How can a small protein grip a surface that mixes oily side chains with polar groups that are costly to bury unpaired? This site on a TIGR00725 family protein poses that problem, with leucine, phenylalanine, histidine and serine on its helices and aspartates in neighboring loops.

Target sequence: MRISVIGGSTISPDVEETAVDVGRLVAQRGHTLVCGGLGGVMLAACRGAKDAGGQTVGILPGDDHGRANEYVDVAVATGLGHARNALVAMNGDAVVAIDGGNGTLSEIGFSFVFDRPIAGLGTHDVDGIVACETPEDAVRSVEERVDR

Starting 93-residue minibinder: SPNKPNFDDPEFQKAFLLALGDFVEMVEIILAEARAHGSKVIGELEELLREARDLNAETNAAPGEIDEKHYREFKRLFREFMRLVRQFARELQ

In silico complex, binder last:
Amino acid sequence: MRISVIGGSTISPDVEETAVDVGRLVAQRGHTLVCGGLGGVMLAACRGAKDAGGQTVGILPGDDHGRANEYVDVAVATGLGHARNALVAMNGDAVVAIDGGNGTLSEIGFSFVFDRPIAGLGTHDVDGIVACETPEDAVRSVEERVDR
Amino acid sequence: SPNKPNFDDPEFQKAFLLALGDFVEMVEIILAEARAHGSKVIGELEELLREARDLNAETNAAPGEIDEKHYREFKRLFREFMRLVRQFARELQ
Repeated sequence: MRISVIGGSTISPDVEETAVDVGRLVAQRGHTLVCGGLGGVMLAACRGAKDAGGQTVGILPGDDHGRANEYVDVAVATGLGHARNALVAMNGDAVVAIDGGNGTLSEIGFSFVFDRPIAGLGTHDVDGIVACETPEDAVRSVEERVDR
Repeated sequence: SPNKPNFDDPEFQKAFLLALGDFVEMVEIILAEARAHGSKVIGELEELLREARDLNAETNAAPGEIDEKHYREFKRLFREFMRLVRQFARELQ
């Protein structure tokens, strides 16, 4: 399936490690990684997915697909700016949220609107998100909720 | 089972408002493209934009009053937007 990974552009080493591990697990379990295609969590998750031989899709805010981070296999320019957050949520069967600021919170809002299962790793404390302690629990949680 | 919104949760209220703001911007962008092409959907997109802006203004004025009706309205507006986008796309074929 497609798993959208969302999170902040400025991150700590611990958040970076978490994002890499999520990306690796997404790829190892045969899923495609979807993200906003930029830095921080998005870059780290794409790197983890590539390390495991997976496919990565970046949905970019601007009109230049060359702005994608180096680990994006398929870069999609949109020209929608912040509104592209809707497309990141829409293009996942499920969402894993890692840390994050207001951009991540917007994507969480769209995930509710599109009825996408959401697992969280140190992200916003929104009722309805399944808060997980490990990357493994987060990926399994969304897999189980999609497969119902 | 999809997520269940808690309308009394301030974090959900903030997520709703940020998503709705981004949706309004998306409608503005697509309306501009429709106008540039002289699309038949311009009038319907203009009405949709008015509705989206009204919802955005109402919910921003009182985030604690966001409820099931506002949430269903946002979903309805997004579905209508997608219908108009598909209609616009057919004009370009």

All structures and binding effects here are computed rather than measured. Each trial mutates the parent, the best binder so far.

I'm tempted to skip glutamate 68 to arginine with phenylalanine 78 to tryptophan, both in helix 3. Binder Glu68 has no stable contact, while Phe78 rests on target Ala86, Met90, Phe110 and Phe114. Would I miss a better binder?

Result: Yes, predicted binding improves, and both mutations carry forward. Trp78 covers target Ala86, Met90 and Phe114, while Arg68 finds no partner. The larger ring may fill this hydrophobic patch better, though its effect is not isolated.

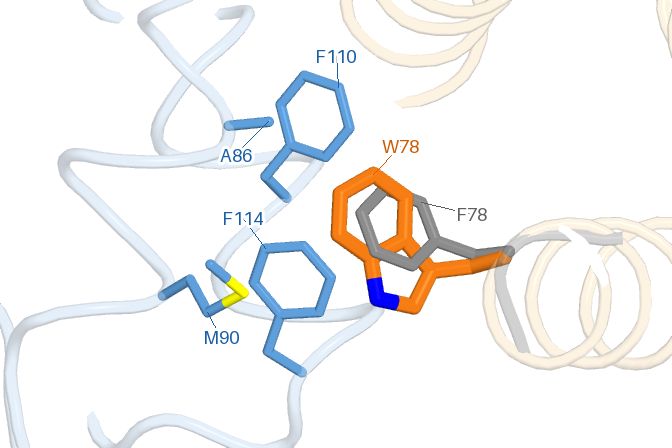
Phenylalanine 78 (gray) to tryptophan (orange), with target Ala86, Met90, Phe110 and Phe114 (blue). The close-ups each come from a single predicted structure, whose polar contacts are dashed; the discussion ignores those that don't recur across predictions.

True or false: glutamate 25 to lysine with alanine 52 to valine loosens predicted binding? Binder Glu25, in helix 1, hydrogen-bonds to target His82; Ala52, in helix 2, makes no lasting contact.

Result: False; modelled binding tightens, and both mutations join the parent. Lys25 only grazes target Ala83 and Val52 stays off the interface, so the contacts do not explain the gain.

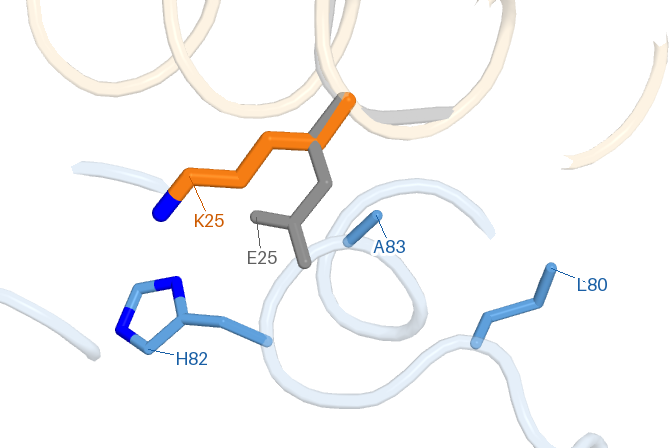
Glutamate 25 to lysine, with target Leu80, His82 and Ala83.

How would glutamate 11 to glutamine, methionine 26 to alanine and isoleucine 29 to leucine change engagement? Along binder helix 1, Glu11 touches target Asp125 and Val126, Met26 touches Leu80 and Ala83, and Ile29 touches Leu80.

Result: Predicted engagement is about the same, so the parent stays. Gln11 adds a hydrogen bond to target His124, Ala26 merely brushes Ala83, and Leu29 keeps Leu80. Gains and losses may cancel.

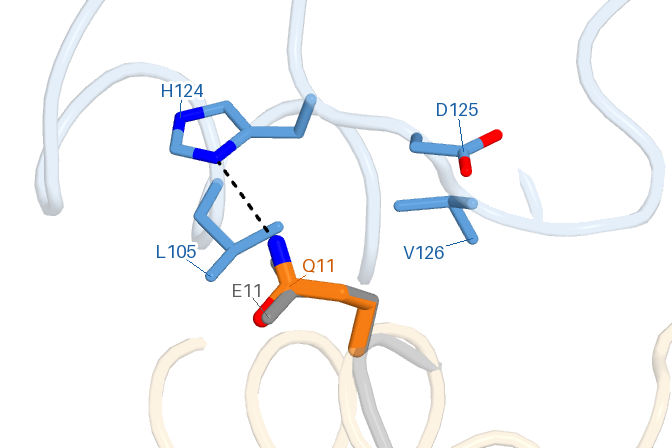
Glutamate 11 to glutamine, with target Leu105, His124, Asp125 and Val126.

Up, down or flat: how do asparagine 3 to tryptophan, asparagine 6 to arginine and glutamate 11 to serine affect binding? In the binder's opening loop, Asn3 hydrogen-bonds to target Arg116, Ile118 and Arg145, and Asn6 to Asp127. Glu11 touches target Asp125 and Val126.

Result: Sharply down, in the prediction. Ser11 bonds to target Asp125's backbone, but Trp3 and Arg6 keep none of the asparagines' hydrogen bonds, and binder Pro2 and Pro5 lose their packing. The loop probably sits less well.

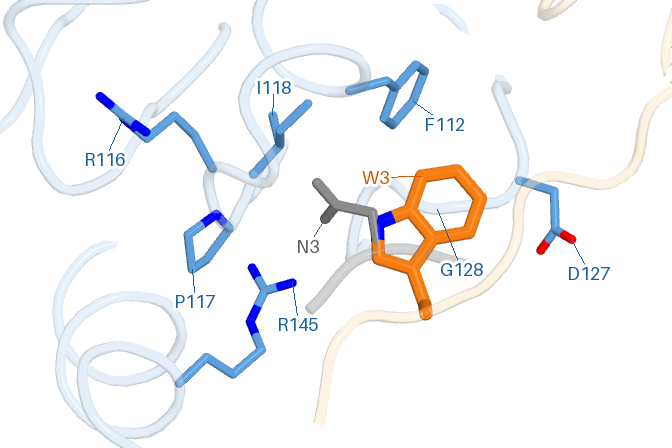
Asparagine 3 to tryptophan, with target Phe112, Arg116, Ile118, Asp127 and Arg145.

Is it true, as my colleague thinks, that aspartate 9 to alanine with phenylalanine 74 to glutamine weakens predicted binding? Binder loop residue Asp9 hydrogen-bonds to target Asp127's backbone; Phe74, in helix 3, lies against target Phe110 and Val113.

Result: Yes, predicted binding is far poorer. Ala9 loses contact, Gln74 retains only target Val113, and the opening loop sheds some packing. Either the lost hydrogen bond or the lost ring could be responsible.

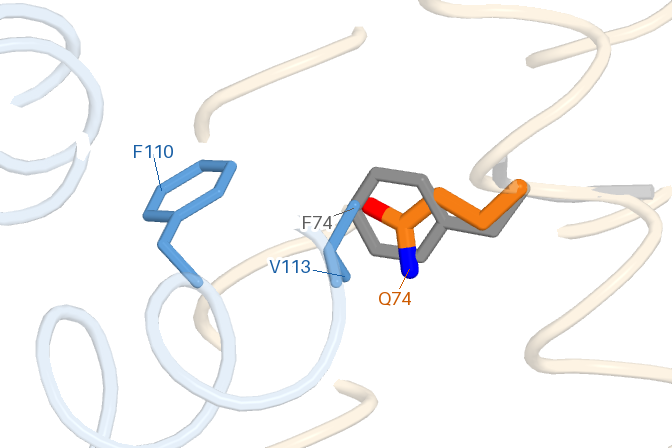
Phenylalanine 74 to glutamine, with target Phe110 and Val113.

May I ask whether serine 1 to arginine, alanine 15 to valine and lysine 75 to asparagine reduce the hold? Binder Ser1 grazes target Asp115, Ala15 meets Leu105, and Lys75 contacts Val113 and forms a salt bridge with Asp115.

Result: Yes, the predicted hold is greatly reduced. The variant cannot be placed reliably, so its contacts are unknown. Crowding at position 15 and loss of the salt bridge are both plausible causes.

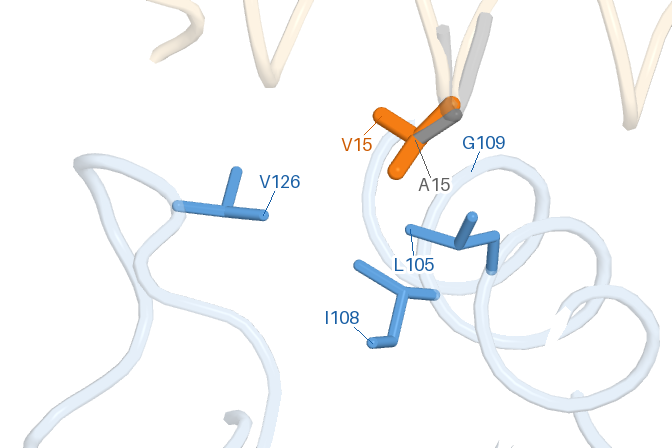
Alanine 15 to valine, with target Leu105, Ile108, Gly109 and Val126.

Would I miss a better binder by dropping proline 2 to aspartate, lysine 4 to arginine and tyrosine 71 to asparagine? Binder Pro2 contacts target Asp115, Pro117 and Arg145, and Lys4 skims the surface. Tyr71, in helix 3, hydrogen-bonds to target Phe112's backbone and leans on Phe112 and Val113.

Result: No, drop them; computed binding declines steeply. Asp2 and Arg4 make only glancing contacts, Asn71 disengages, and binder Asn3 and Lys75 each lose a hydrogen bond. Lost packing at positions 2 and 71 may be the cause.

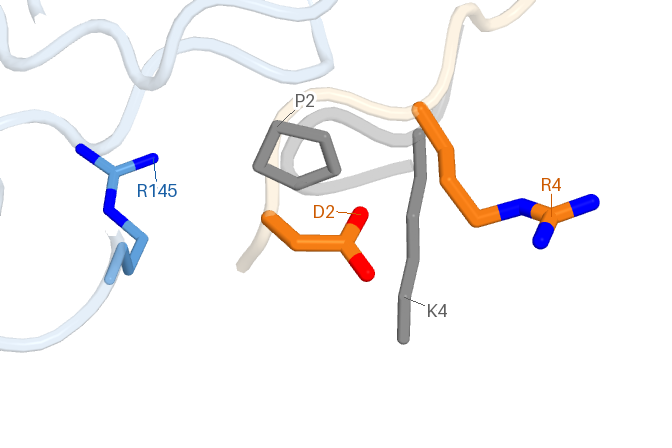
Proline 2 to aspartate and lysine 4 to arginine near target Arg145, with the old binder laid onto the new pose.

True or false: aspartate 22 to phenylalanine with phenylalanine 74 to tryptophan loosens predicted binding? Binder Asp22, in helix 1, hydrogen-bonds to target His82 and Ser106; Phe74 touches target Phe110 and Val113.

Result: True, predicted binding is far weaker, and no dependable pose emerges. Phenylalanine cannot make aspartate's hydrogen bonds, and either enlarged side chain might crowd the interface.

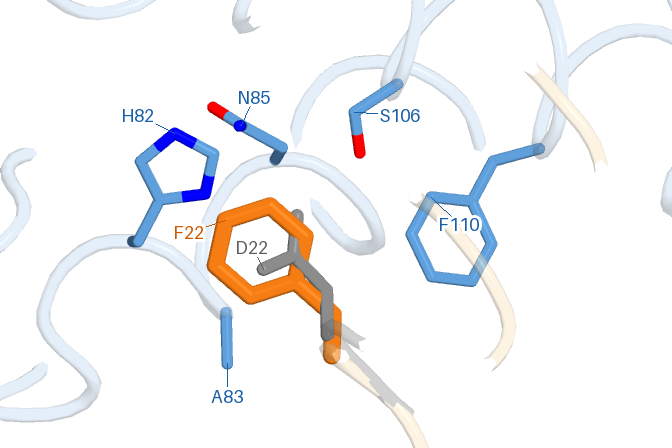
Aspartate 22 to phenylalanine, laid onto the earlier design's pose, with target His82, Ser106 and Phe110.

How would proline 5 to arginine with aspartate 22 to serine change engagement? Binder Pro5 rests on target Phe112, while Asp22 bridges target His82 and Ser106.

Result: Modelled engagement weakens greatly, again without a trustworthy pose. Serine may be too short to link both partners, although losing the proline could also matter.

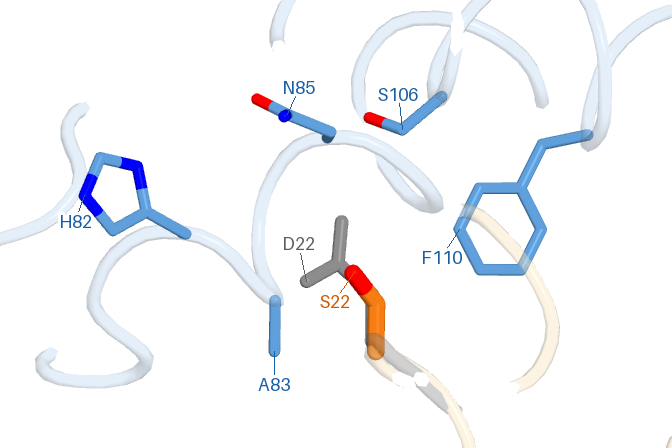
Aspartate 22 to serine, with target His82, Ser106 and Phe110.

Up, down or flat: what follows from leucine 45 to phenylalanine, tyrosine 71 to leucine and phenylalanine 81 to histidine? Binder Tyr71 contacts target Phe112 and Val113; Leu45 in helix 2 and Phe81 in helix 3 have no stable target partners.

Result: Up, by prediction, and all three enter the parent. Leu71 keeps only target Val113, and the other two remain out of contact, leaving the gain unexplained. Binder Asn3 and Lys75 lose the same hydrogen bonds as in the Asn71 variant, so those bonds appear dispensable.

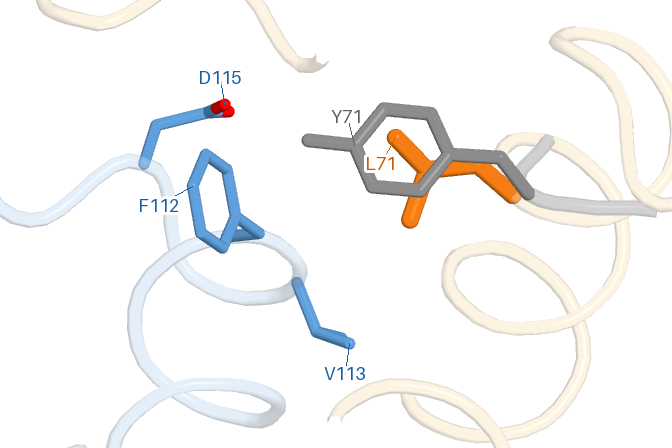
Tyrosine 71 to leucine, with target Phe112, Val113 and Asp115.

My colleague expects poorer binding from leucine 18 to tyrosine with lysine 75 to glutamate. Binder Leu18, in helix 1, nestles against target Asn102, Leu105 and Ser106; Lys75 pairs with target Asp115. Do you agree?

Result: Yes, predicted binding is poorer. Tyr18 keeps its neighbors and adds a hydrogen bond to target Asn102, but Glu75 loses the salt bridge. Placing an acid near target Asp115 is a likely cost.

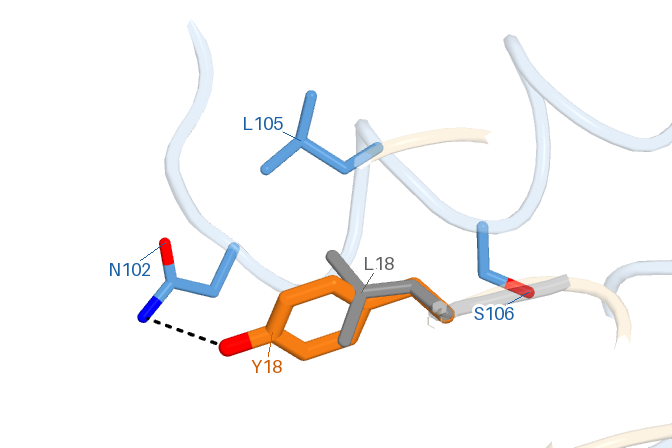
Leucine 18 to tyrosine, with target Asn102, Leu105 and Ser106.

If you don't mind my asking, does aspartate 9 to leucine with glutamate 11 to phenylalanine reduce the hold? Binder Asp9 bonds to target Asp127, and Glu11 touches Asp125 and Val126.

Result: Yes, the computed hold is reduced. Phe11 reaches target Leu105, Ile108, Val126 and Ile129, but Leu9 disengages and binder Pro5 and Asn6 lose contacts. The new hydrophobic packing apparently cannot offset a loosened loop.

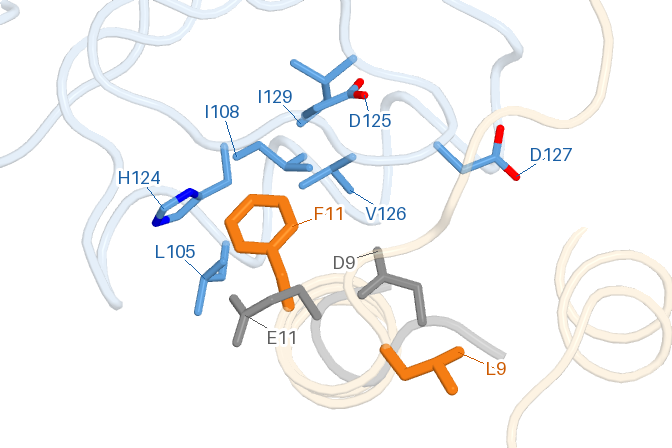
Glutamate 11 to phenylalanine and aspartate 9 to leucine, with target Leu105, Ile108, Val126, Asp127 and Ile129.

Would skipping alanine 19 to aspartate with phenylalanine 23 to tyrosine mean missing a better binder? In binder helix 1, Ala19 sits against target Gly109 and Phe110, and Phe23 brushes Phe110.

Result: No; predicted binding falls a long way. Asp19 hydrogen-bonds to target Ser106 and Phe110's backbone, yet Tyr23 has no stable contact and binder Glu11 and Leu18 lose some packing. Burying a charge in this tight spot probably costs more than the bonds repay.

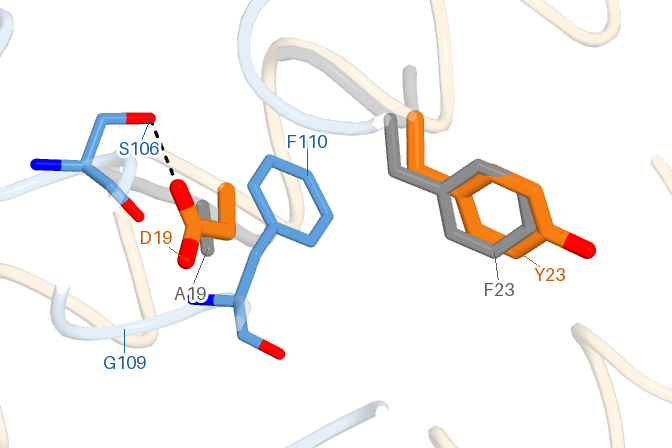
Alanine 19 to aspartate and phenylalanine 23 to tyrosine, with target Ser106, Gly109 and Phe110.

True or false: methionine 26 to phenylalanine with isoleucine 29 to threonine loosens predicted binding? In this parent, Met26 touches target Ala83 and Ile29 touches target Leu80.

Result: False; predicted binding is roughly equal, and the parent stays. Phe26 spreads over target Leu80, Ala83, Ala86 and Leu87, while Thr29 keeps Leu80. This end of helix 1 seems fairly tolerant.

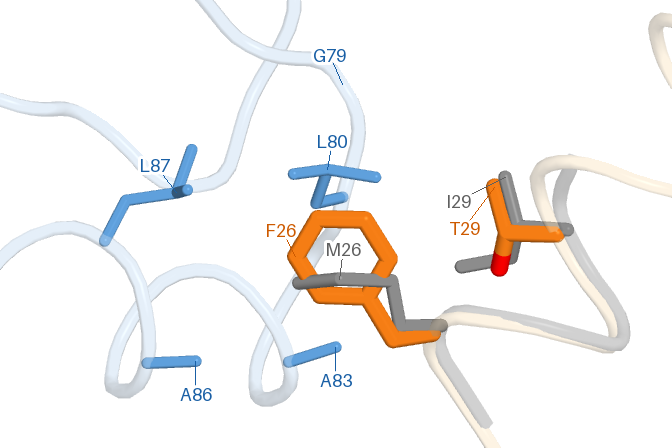
Methionine 26 to phenylalanine and isoleucine 29 to threonine, with target Leu80, Ala83, Ala86 and Leu87.

How would aspartate 9 to methionine with glutamate 11 to asparagine change engagement? Both binder acids lie along the target loop from Asp125 to Asp127.

Result: Predicted engagement weakens. Met9 lines that loop and Asn11 bonds to target Asp125's backbone, but position 9 loses its hydrogen bond. That bond may be worth the repulsion between neighboring acids.

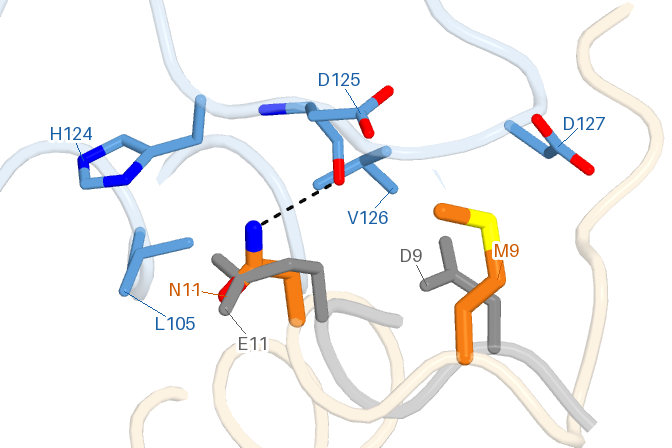
Aspartate 9 to methionine and glutamate 11 to asparagine, with target Asp125, Val126 and Asp127.

Up, down or flat: how does leucine 18 to isoleucine with phenylalanine 74 to leucine affect binding? Binder Leu18 meets target Asn102, Leu105 and Ser106; Phe74 meets target Phe110 and Val113.

Result: Down, as modelled. Ile18 keeps the same partners, but Leu74 no longer reaches target Phe110, and binder Leu71 slips off Val113. This suggests that the smaller side chain at 74 leaves a gap.

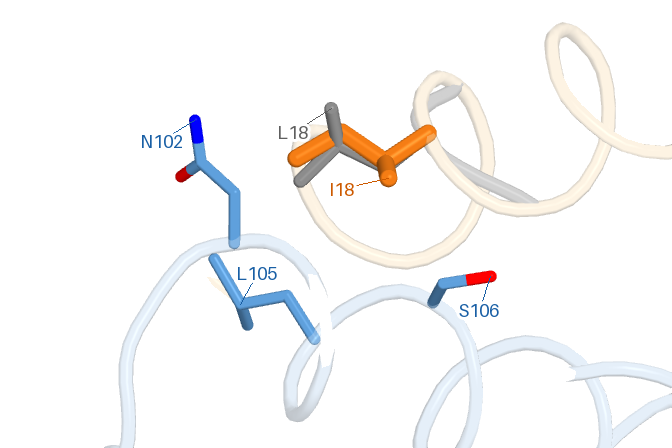
Leucine 18 to isoleucine, with target Asn102, Leu105 and Ser106.

Do you share my colleague's expectation that isoleucine 29 to phenylalanine with phenylalanine 74 to tryptophan binds more poorly? Binder Ile29 touches target Leu80; Phe74 touches target Phe110 and Val113.

Result: Yes, predicted binding is far poorer. Both new rings keep those partners, so the contacts explain little. Binder Trp78 loses a seemingly marginal contact with target Phe110 while binder Phe23 gains one, perhaps reflecting crowding by Trp74.

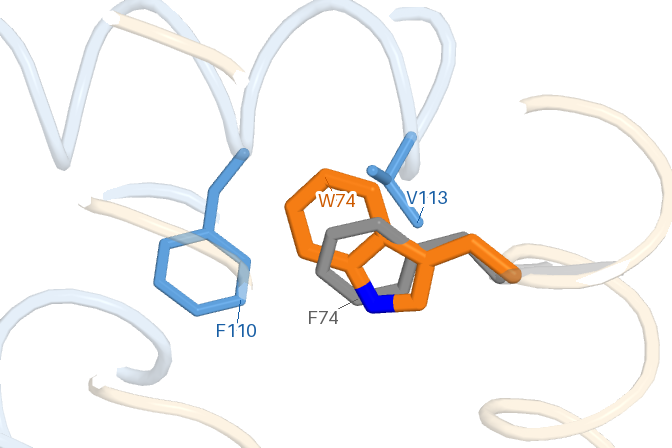
Phenylalanine 74 to tryptophan, with target Phe110 and Val113.

May I ask whether leucine 18 to valine with alanine 19 to glutamate reduces the hold? Binder Leu18 and Ala19 lie along the target helix from Asn102 to Phe110.

Result: Yes, the predicted hold drops greatly, and the binder's placement is uncertain. As with aspartate, a larger, charged residue probably fits poorly against target Gly109, though the shorter Val18 may contribute.

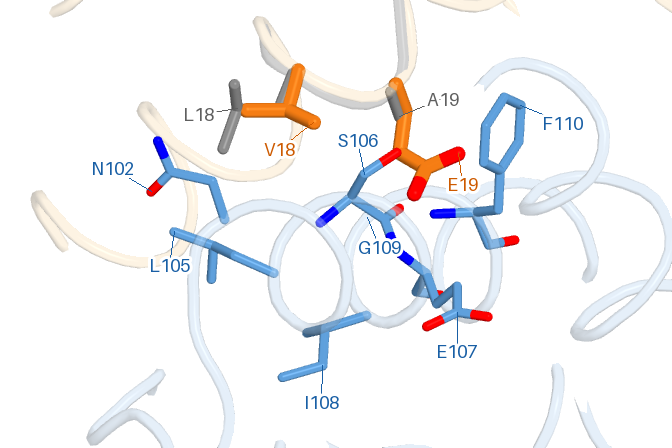
Alanine 19 to glutamate and leucine 18 to valine, laid onto the earlier design's pose, with target Leu105, Ser106, Gly109 and Phe110.

Which design comes out best overall? It carries glutamate 25 to lysine, leucine 45 to phenylalanine, alanine 52 to valine, glutamate 68 to arginine, tyrosine 71 to leucine, phenylalanine 78 to tryptophan and phenylalanine 81 to histidine. It is predicted to bind far better than the start, with a confidently modelled interface.

Final sequence: SPNKPNFDDPEFQKAFLLALGDFVKMVEIILAEARAHGSKVIGEFEELLREVRDLNAETNAAPGEIDRKHLREFKRLWREHMRLVRQFARELQ

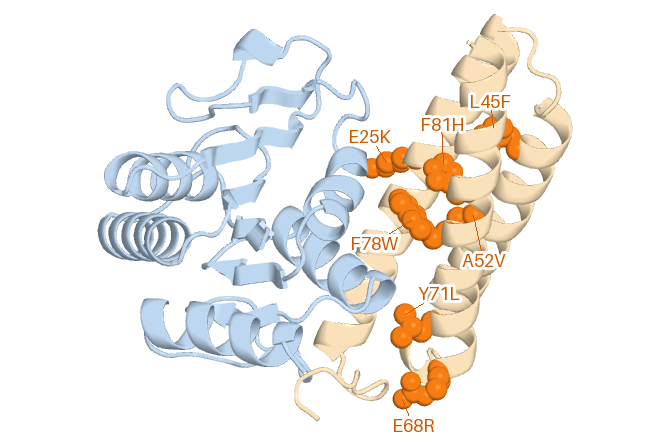
The final complex, with the target pale blue, the binder pale orange and side chains that differ from the start as orange spheres.

What does this target want from a binder? Because mutations came in groups, each preference is an inference. On binder helix 3, the predictions favor a fitted hydrophobic face: Trp78 over target Ala86, Met90, Phe110 and Phe114, Phe74 against Phe110 and Val113, and Leu71 on Val113. Beside it, binder Lys75 supplies a positive charge for target Asp115.

On binder helix 1, they favor Leu18 against target Leu105, a small Ala19 facing Gly109, and Asp22 hydrogen-bonding to His82 and Ser106. In the binder's opening loop, they favor Pro5 on target Phe112 and the short, polar Asn6 and Asp9 at target Asp127. Binder position 26 appears to accept both small and large side chains.

The predictions disfavor acids at binder positions 19 and 75, replacements for Asp9 or Asp22, and larger, smaller or polar substitutes for Phe74. They also weigh against adding contacts at the expense of those that seat the loop and helices.